# A nanobody on the helical face of a hemerythrin-like domain

## The starting interface

The target was a hemerythrin-like domain-containing protein, of which the chain modelled here may be a single domain. Proteins of this family are typically helical bundles that hold a metal centre. The binder was a nanobody, a single antibody domain that engages its partner mainly through three loops, CDR1, CDR2 and CDR3. Every structure and every verdict on binding in this section was computed from a modelled interface, not measured. Residues are numbered sequentially along each chain as shown.

Target sequence: MMWKEKYKIGVPLVDQQHEELFKRVSEFIQTVQKKGIWTEKLDKVKETMAFMQEYVVVHFHDEEVYQEEVEYPERESHKQDHTQFKEAVGNYVNRFKEEGYSEELVQEFSGKLVAWLIMHVAAKDQKIGEYVDAQERGEL

Starting design: EVQLVESGGGQVETGGSLRLSCQASGSISRFIAMAWFRQRPGKEREFVATIWRIRDSTTYGSSVKGRFTISRDNAKSTVYLQMNSLKPEDTAVYYCYAQLRRRASWGQGTQVTVSS

Backbone model:
Amino acid sequence: MMWKEKYKIGVPLVDQQHEELFKRVSEFIQTVQKKGIWTEKLDKVKETMAFMQEYVVVHFHDEEVYQEEVEYPERESHKQDHTQFKEAVGNYVNRFKEEGYSEELVQEFSGKLVAWLIMHVAAKDQKIGEYVDAQERGEL
Amino acid sequence: EVQLVESGGGQVETGGSLRLSCQASGSISRFIAMAWFRQRPGKEREFVATIWRIRDSTTYGSSVKGRFTISRDNAKSTVYLQMNSLKPEDTAVYYCYAQLRRRASWGQGTQVTVSS
């Protein structure tokens, strides 16, 4: 999974957090897909899961506060998207506890994580930058 | 253009404390957020702490949570980073950051070195 400059929304705090998130997800995917004994990967998988759970909360909080500061009209809908993703991650955490860290379950989670992150950043978060740019030009 | 100047860096032993200051060239009340980032040797710049204008809401990076505290003083146009229980891995150049609605400003950085 590759970070792309076009994913930037032009808010360096948020852009830095998005880039770090993409980097960590890419490292996670590489670990899961690397050839080798699955049990030797588990510590890295668990470490990455803990990072993702904590970092997503920090990132969503900062992004939501930014949206509040700039009075982004769709901020409540966007906040609901964040809540739904946090719930989805929580459901996977529960499944890991009940079923274990099977390679298949971890790969399923990693695919959903990648898809959500790209669509969220490339589609939803881009609209925040577009809104602020329009405000700066006096169009709203 | 806003100027940000960091101070308070230096050398300290493991377990020690330092307080970084960031002086802005104008009122900081117009910034929607102020933050600290750091760049450790051989690493990319990483997030440390943010304080938002709304409700003085704060967030911290996982490696510093519970040890570092960000605060602001609007009257002095200054943002602080109180760093306690310092570890060698906290050795870095620390950068002040200020966010307007779209644009941002960065300071030049101040070196913090934590010896074993």

In the starting model, the nanobody lay across several target helices and the loop at Ile9, Gly10 and Val11. CDR2 supplied the centre. Its Trp52 packed on the target's Leu13, Asp62, Val65 and Tyr66 and hydrogen-bonded to Asp62, while Arg53 and Arg55 formed salt bridges with Glu69 and Glu68. In CDR3, Tyr97 and Ala104 met Pro12, and Arg101 and Arg102 reached the far helix around Gly129 to Gln135. CDR1 contributed Ile32, against Tyr66 and Glu69. Each design below was compared with the best one so far, called the baseline.

## The glutamate pair and the Pro12 edge

Modelled engagement of the target by the Ile32→Tyr + Arg53→Pro + Tyr97→His variant waned severely. In the baseline, Ile32 packed on Tyr66 and Glu69, Arg53 paired with Glu69, and Tyr97 packed on Pro12 and Leu13 while its side chain hydrogen-bonded to the backbone of Leu13. The new residues could not be placed reliably, so their contacts cannot be read. Proline carries no charge to offer Glu69, which may have contributed, but the three mutations were not separated. The baseline stood.

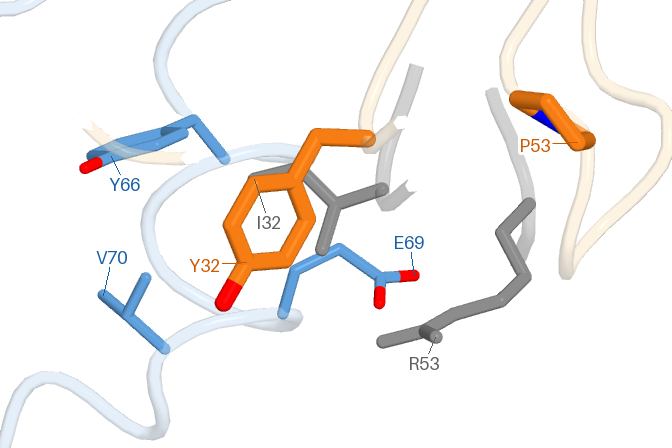
Close-up of Ile32→Tyr and Arg53→Pro near target residues Tyr66, Glu69 and Val70, with the old side chains in gray, the new ones in orange and the target's residues in blue. The close-ups each come from a single predicted structure, whose polar contacts are dashed; the text goes by what most predictions agree on, which may be fewer bonds.

Following Ile54→Val + Arg55→Tyr + Ser57→Thr, all in CDR2, the binder was predicted to bind the target less tightly. Ile54 had packed on Glu68 and Glu69 and made a backbone hydrogen bond to Glu69; Arg55 had bridged to Glu68; Ser57 had only skirted His61 and Val65. The altered loop had no dependable modelled position. Tyrosine lacks the positive charge that arginine offered Glu68, a plausible but unisolated cause. The baseline was retained.

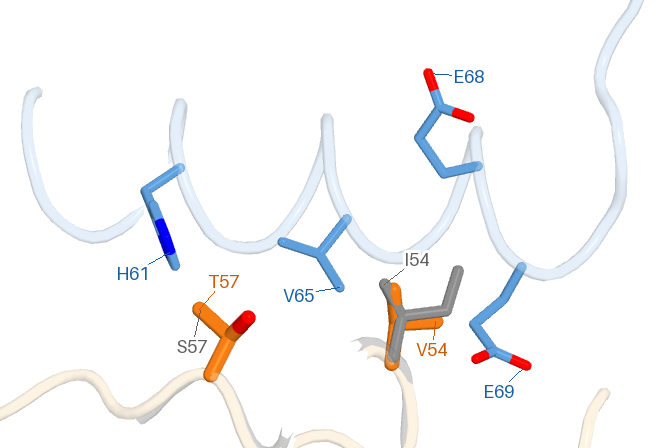
Close-up of Ile54→Val and Ser57→Thr near target residues His61, Val65, Glu68 and Glu69.

Arg53→Lys + Arg55→Asn + Tyr97→Asp did this to the binder: it lowered the predicted affinity. Lys53 still lay against Glu69, but without the salt bridge. Asn55 and Asp97 held no lasting contact, so the links to Glu68, Pro12 and Leu13 were lost, although the binder's Gln99 newly packed on Leu13. The loss of both salt bridges to the glutamates probably weighed on the result, with Asp97 a possible contributor. The baseline was unchanged.

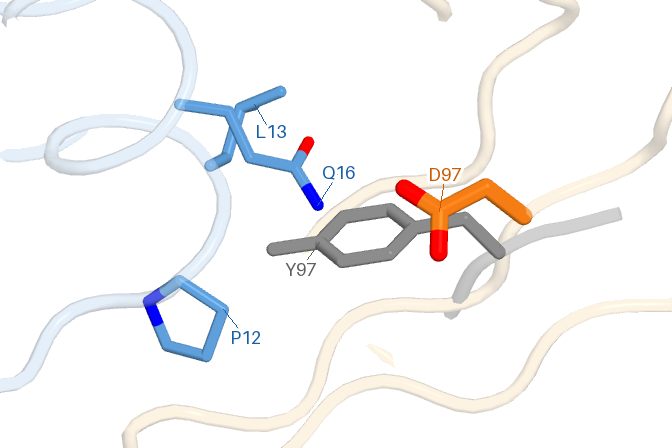
Close-up of Tyr97→Asp near target residues Pro12, Leu13 and Gln16.

The binder with Ile54→Leu + Arg102→Glu + Ala104→Leu was expected to bind the target less avidly than the baseline. Leu54 kept the contacts of Ile54 and added Val65, and Leu104 stayed on Pro12 as Ala104 had. Residue 102, in CDR3, changed most. Arg102 had hydrogen-bonded through its side chain to the backbones of Ile9 and Gly129, packed around Val132 and bridged to Asp133; Glu102 instead sat beside Glu136. Arg101 also lost its backbone hydrogen bond to Tyr66. Placing a negative charge in this acidic corner is the likeliest cause. The mutations were not carried forward.

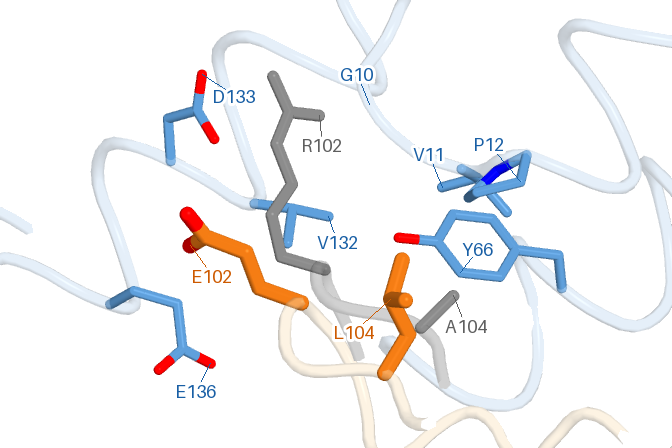
Close-up of Arg102→Glu and Ala104→Leu near target residues including Pro12, Val132, Asp133 and Glu136.

## Pro12, the CDR2 core and the Val11 loop

According to the structural model, Ala33→Leu + Tyr97→His increased binding to the target. Residue 33, in CDR1, had no steady target contact before or after. His97 still packed on Pro12 but gave up Leu13, including the hydrogen bond to its backbone. Elsewhere, the binder's Phe37 lost its packing on Gln16, and Glu44 came near the target's Glu19, a pairing of like charges. These contacts do not explain the predicted gain, nor show which mutation mattered. Both were carried forward, and this design became the baseline.

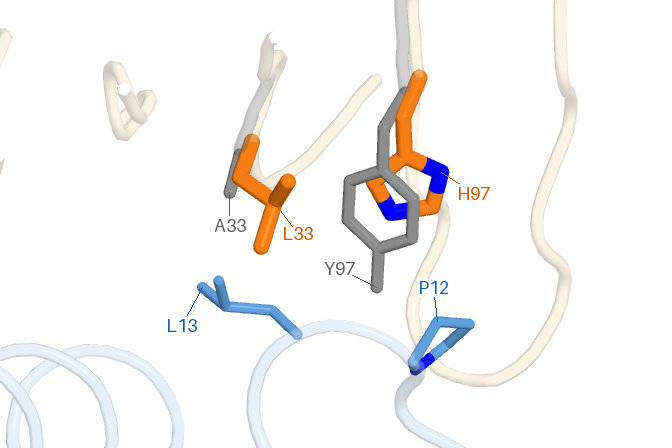
Close-up of Tyr97→His and Ala33→Leu near target residues Pro12 and Leu13.

Predicted affinity for the Trp52→Ile + Ile54→Val variant went down steeply. Trp52, at the centre of CDR2, had packed on Leu13, Asp62, Val65, Tyr66 and Glu69 and hydrogen-bonded to Asp62. Ile54 beside it had covered Glu68 and Glu69. No trustworthy arrangement of the new side chains emerged. Isoleucine is smaller than tryptophan and has no side-chain group to hydrogen-bond with Asp62, which may account for much of the loss. The baseline was kept.

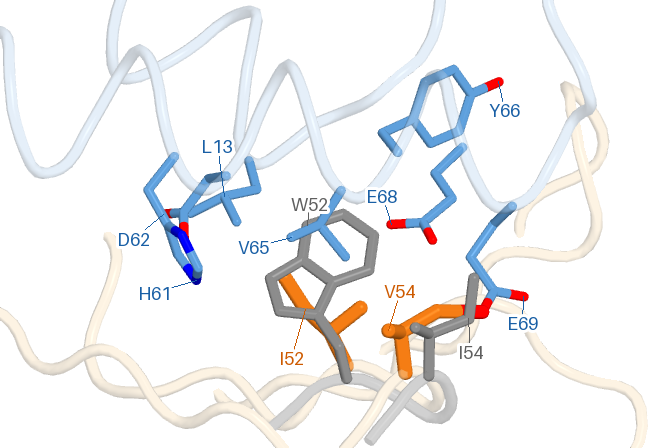
Close-up of Trp52→Ile and Ile54→Val near target residues including Leu13, Asp62, Val65 and Tyr66.

Modelled engagement of the target by the Thr59→Ile + Arg102→Gly variant fell away markedly. Thr59, at the end of CDR2, had packed on and hydrogen-bonded to Asp62. Arg102 had held the backbones of Ile9 and Gly129, packed on Val132 and bridged to Asp133. The placement of both replacements was too uncertain to interpret. Each removed a polar side chain from beside an aspartate, a reasonable explanation that leaves their shares unknown. The baseline remained in place.

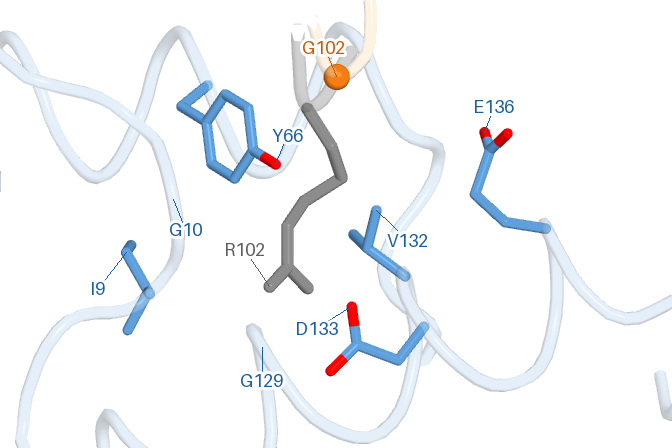
Close-up of Arg102→Gly near target residues including Ile9, Gly129, Val132, Asp133 and Glu136.

Following Leu33→Glu + Ile54→Asn + Gln99→Trp, the binder was predicted to bind the target far less tightly. Leu33 had made no steady contact, Ile54 had packed on the two glutamates, and Gln99, in CDR3, had packed on Val11 in the target's loop. The model offered no reliable view of the new contacts. Exchanging greasy Ile54 for polar asparagine may have weakened that packing, but the other two mutations could equally have contributed. The baseline did not change.

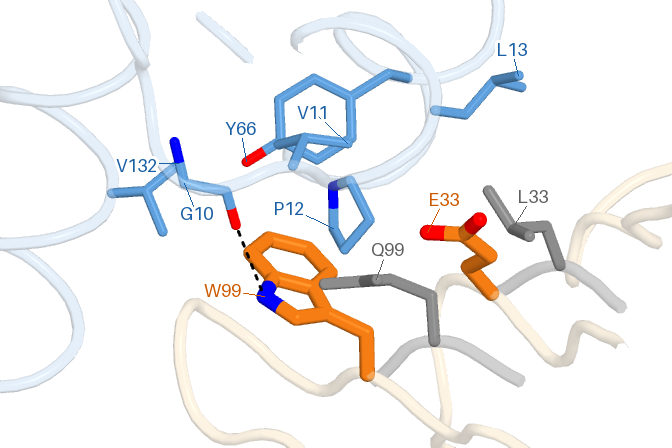
Close-up of Gln99→Trp and Leu33→Glu near target residues including Val11, Pro12, Leu13 and Tyr66.

## The Asp133 corner and the Glu69 contact

Ile32→Lys + His97→Ile + Arg102→Lys did this to the binder: it lowered the predicted affinity. Lys32 kept Glu69 but lost Tyr66, and Ile97 stayed on Pro12. Lys102 preserved the salt bridge with Asp133 and packed on Gly10, yet lost the hydrogen bonds to the backbones of Ile9 and Gly129. Phe37 regained Gln16, and Arg53 added a backbone hydrogen bond to Glu69. Lysine has fewer hydrogen-bonding groups than arginine, which may explain part of the deficit. The baseline was retained.

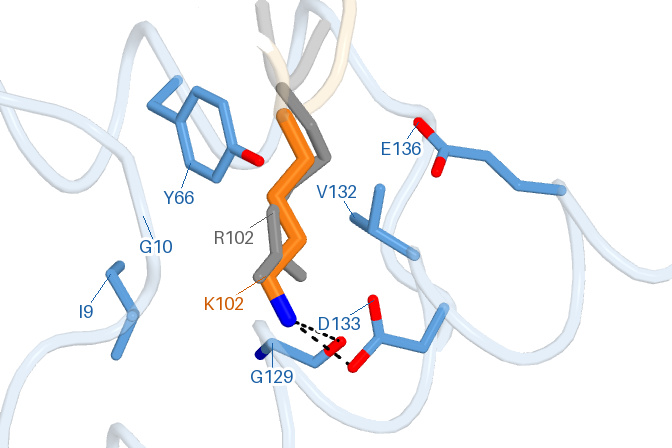
Close-up of Arg102→Lys near target residues including Ile9, Gly10, Gly129, Val132 and Asp133.

The binder with Trp52→Asn + Thr59→Arg + Gln99→Leu was expected to bind the target much less avidly than the baseline. The mutations touched three established contacts: the broad packing of Trp52 from Leu13 to Glu69, the hydrogen bond of Thr59 to Asp62, and the packing of Gln99 on Val11. None of the replacements settled into a credible position. Asparagine has no aromatic surface to replace that of tryptophan, a probable but unproven source of the loss. The baseline was unaltered.

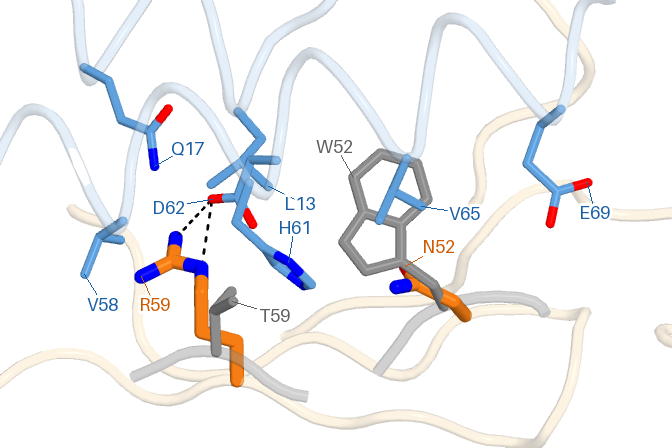
Close-up of Trp52→Asn and Thr59→Arg near target residues including Leu13, His61, Asp62 and Val65.

According to the structural model, Arg53→His + Arg102→Leu decreased binding to the target. His53 kept only a backbone hydrogen bond to Glu69, in place of arginine's salt bridge and packing. Leu102 packed on Val132 and Asp133 but lost the salt bridge and the hydrogen bonds to the backbones of Ile9 and Gly129. Arg101 gained packing on Val132. Uncharged leucine left Asp133 without its partner, a likely contributor alongside the change at 53. Neither mutation was adopted.

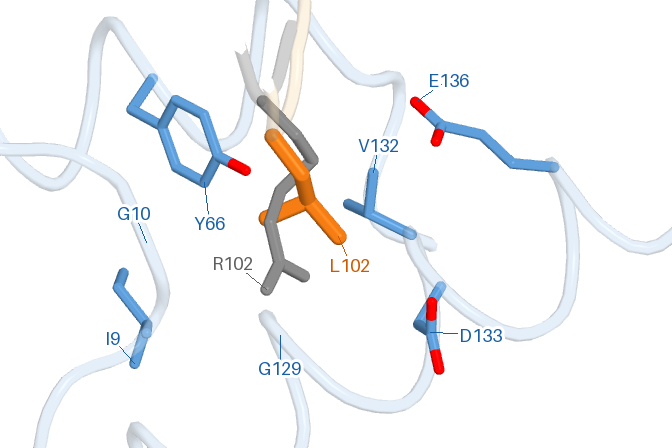
Close-up of Arg102→Leu near target residues including Ile9, Gly129, Val132, Asp133 and Glu136.

Predicted affinity for the Arg53→Trp variant went down by a large margin. Here the mutation stood alone, so the effect belonged to position 53. Arg53 had packed on Glu69 and formed a salt bridge with it; Trp53 made no steady target contact. Nearby, Ile54 lost its packing on Glu68, and Ser57 lost a hydrogen bond to His61. Tryptophan is large but uncharged, so it probably could not replace arginine's attraction to Glu69. The baseline stayed as it was.

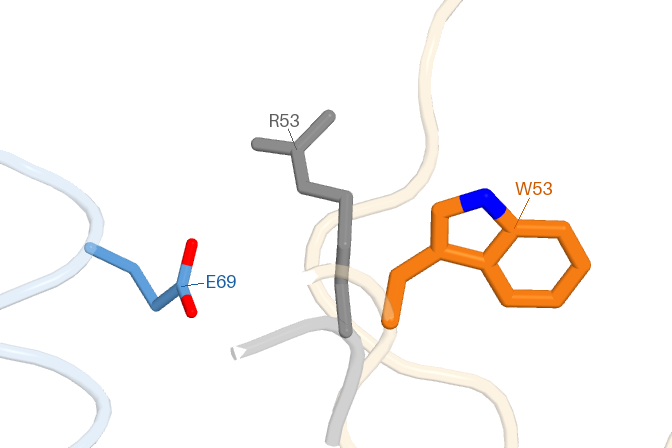
Close-up of Arg53→Trp near target residue Glu69.

Modelled engagement of the target by the Arg53→Tyr + Thr59→Tyr + Arg101→Lys variant dropped heavily. Arg53 had served Glu69 and Thr59 had served Asp62. Arg101, in CDR3, had made a backbone hydrogen bond to Tyr66, while its side chain packed on Val70 and hydrogen-bonded to that residue's backbone and to Gln135. The new side chains had no dependable placement. Tyrosine, like tryptophan, brings no positive charge to Glu69, which may have mattered here too. The baseline was preserved.

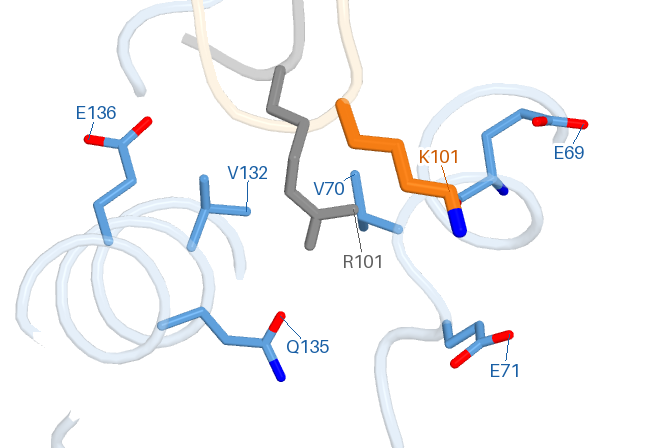
Close-up of Arg101→Lys near target residues including Val70, Val132, Gln135 and Glu136.

## The far helix and the loop flanks

Following Arg102→Asn, a single mutation, the binder was predicted to bind the target more tightly. Asn102 still packed on Val132 and hydrogen-bonded to Asp133, but the salt bridge and the hydrogen bonds to the backbones of Ile9 and Gly129 were gone. Asparagine is polar enough to keep a link to Asp133, which may explain why the change was tolerated; the contacts do not show why it helped. Asn102 was carried forward in the new baseline.

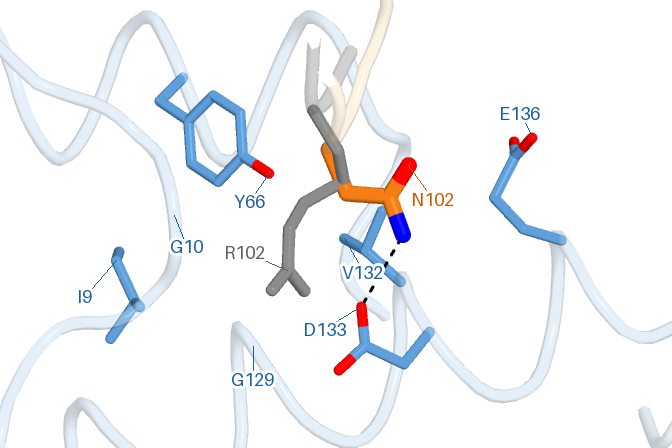
Close-up of Arg102→Asn near target residues including Ile9, Gly129, Val132, Asp133 and Glu136.

Trp52→Tyr + Asn102→Arg did this to the binder: it sharply lowered the predicted affinity. Tyr52 kept Asp62 and Val65 but lost Leu13 and Tyr66. Arg102 recovered the salt bridge with Asp133 and the hydrogen bonds to the backbones of Ile9 and Gly129, and added a backbone hydrogen bond to Glu136. Arg101, however, lost a salt bridge with Glu136. Tyrosine's smaller aromatic surface may underlie the loss, though the two mutations were not tested apart. The baseline kept Trp52 and Asn102.

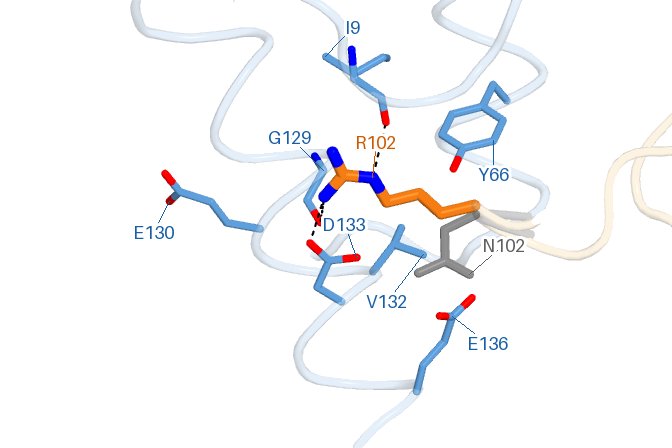
Close-up of Asn102→Arg near target residues including Ile9, Gly129, Val132, Asp133 and Glu136.

The binder with Met34→Val + Asn102→Arg + Ala104→Leu was expected to bind the target more avidly than the baseline. Residue 34, in CDR1, touched nothing steadily in either form. Arg102 again bridged to Asp133, hydrogen-bonded to the backbones of Ile9 and Gly129, and packed on Val132 and Glu136. Leu104 packed on Pro12, as Ala104 had. Phe37 regained Gln16, and Glu44 no longer sat near Glu19, while Arg101 lost its backbone hydrogen bond to Tyr66. The restored charge pair with Asp133 may have helped, but the credit cannot be divided. All three mutations entered the new baseline.

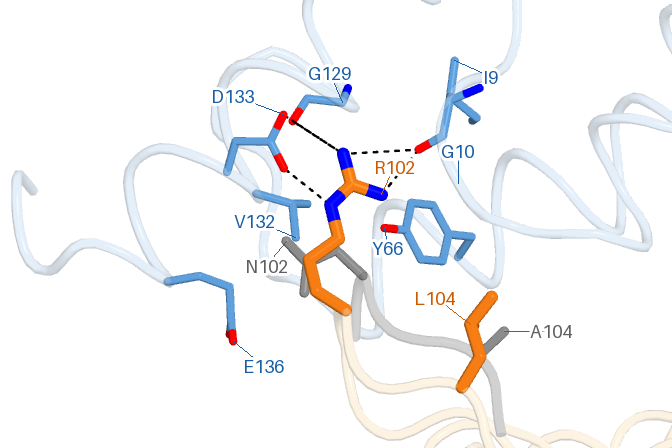
Close-up of Asn102→Arg and Ala104→Leu near target residues including Ile9, Gly129, Val132, Asp133 and Glu136.

According to the structural model, Ile32→Leu + Ser57→Arg + Arg101→His greatly decreased binding to the target. Leu32 kept Glu69 but lost Tyr66, while Arg57 kept the hydrogen bond to His61 and packed on it. Arg101 had packed on Val70, hydrogen-bonded to Gln135 and bridged to Glu136; His101 only grazed Glu136. Phe37 lost Gln16, and Glu44 returned to the vicinity of Glu19. Histidine is shorter than arginine and usually less charged, a likely reason for the weakened contact. The baseline was not replaced.

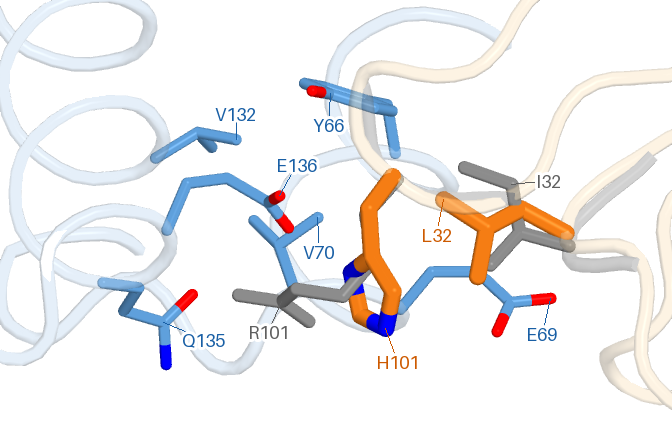
Close-up of Arg101→His and Ile32→Leu near target residues including Tyr66, Glu69, Val70, Gln135 and Glu136.

## The complete complex

The best design overall was therefore the one that introduced Met34→Val, Asn102→Arg and Ala104→Leu. Relative to the start, it carried Ala33→Leu, Met34→Val, Tyr97→His and Ala104→Leu, with position 102 back to its original arginine. It was predicted to bind far better than the starting design, and its modelled interface was confident.

Final design: EVQLVESGGGQVETGGSLRLSCQASGSISRFILVAWFRQRPGKEREFVATIWRIRDSTTYGSSVKGRFTISRDNAKSTVYLQMNSLKPEDTAVYYCHAQLRRRLSWGQGTQVTVSS

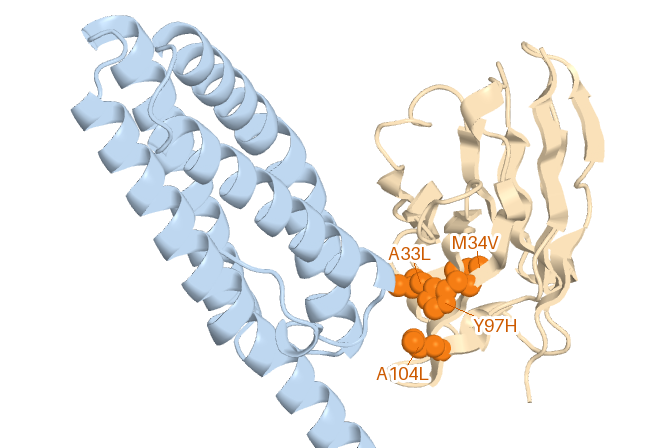
The whole final complex, with the target in pale blue, the binder in pale orange and the side chains that differ from the start as orange spheres.

## What this target wants from a binder

The predictions favored positive charge opposite the target's acidic helices. Arginine at 53, facing Glu69, had the clearest support: tryptophan alone was much worse, and lysine, proline, histidine and tyrosine all appeared in weaker combinations. Arg55, facing Glu68, and Arg101, reaching Gln135 and Glu136, also merited keeping, although their replacements were never tested alone.

At the centre, a large aromatic side chain that can also hydrogen-bond suited the surface from Leu13 to Tyr66. Every design that replaced Trp52 was much worse, even with tyrosine, but always alongside another mutation. Ile32, Ile54 and Thr59 were likewise best left alone on this evidence, with the same reservation.

Position 102 was more permissive. Asparagine improved the prediction by itself, yet arginine returned in the best design, so a polar partner for Asp133 seemed useful without a strict need for charge. Glutamate is best avoided in that acidic corner. Along Pro12, histidine at 97 and leucine at 104 were compatible with the best design, though neither was isolated and each had also appeared in a weaker combination; aspartate at 97 occurred only in a weaker one. Leu33 and Val34 made no steady contact, so any benefit from them remains unexplained.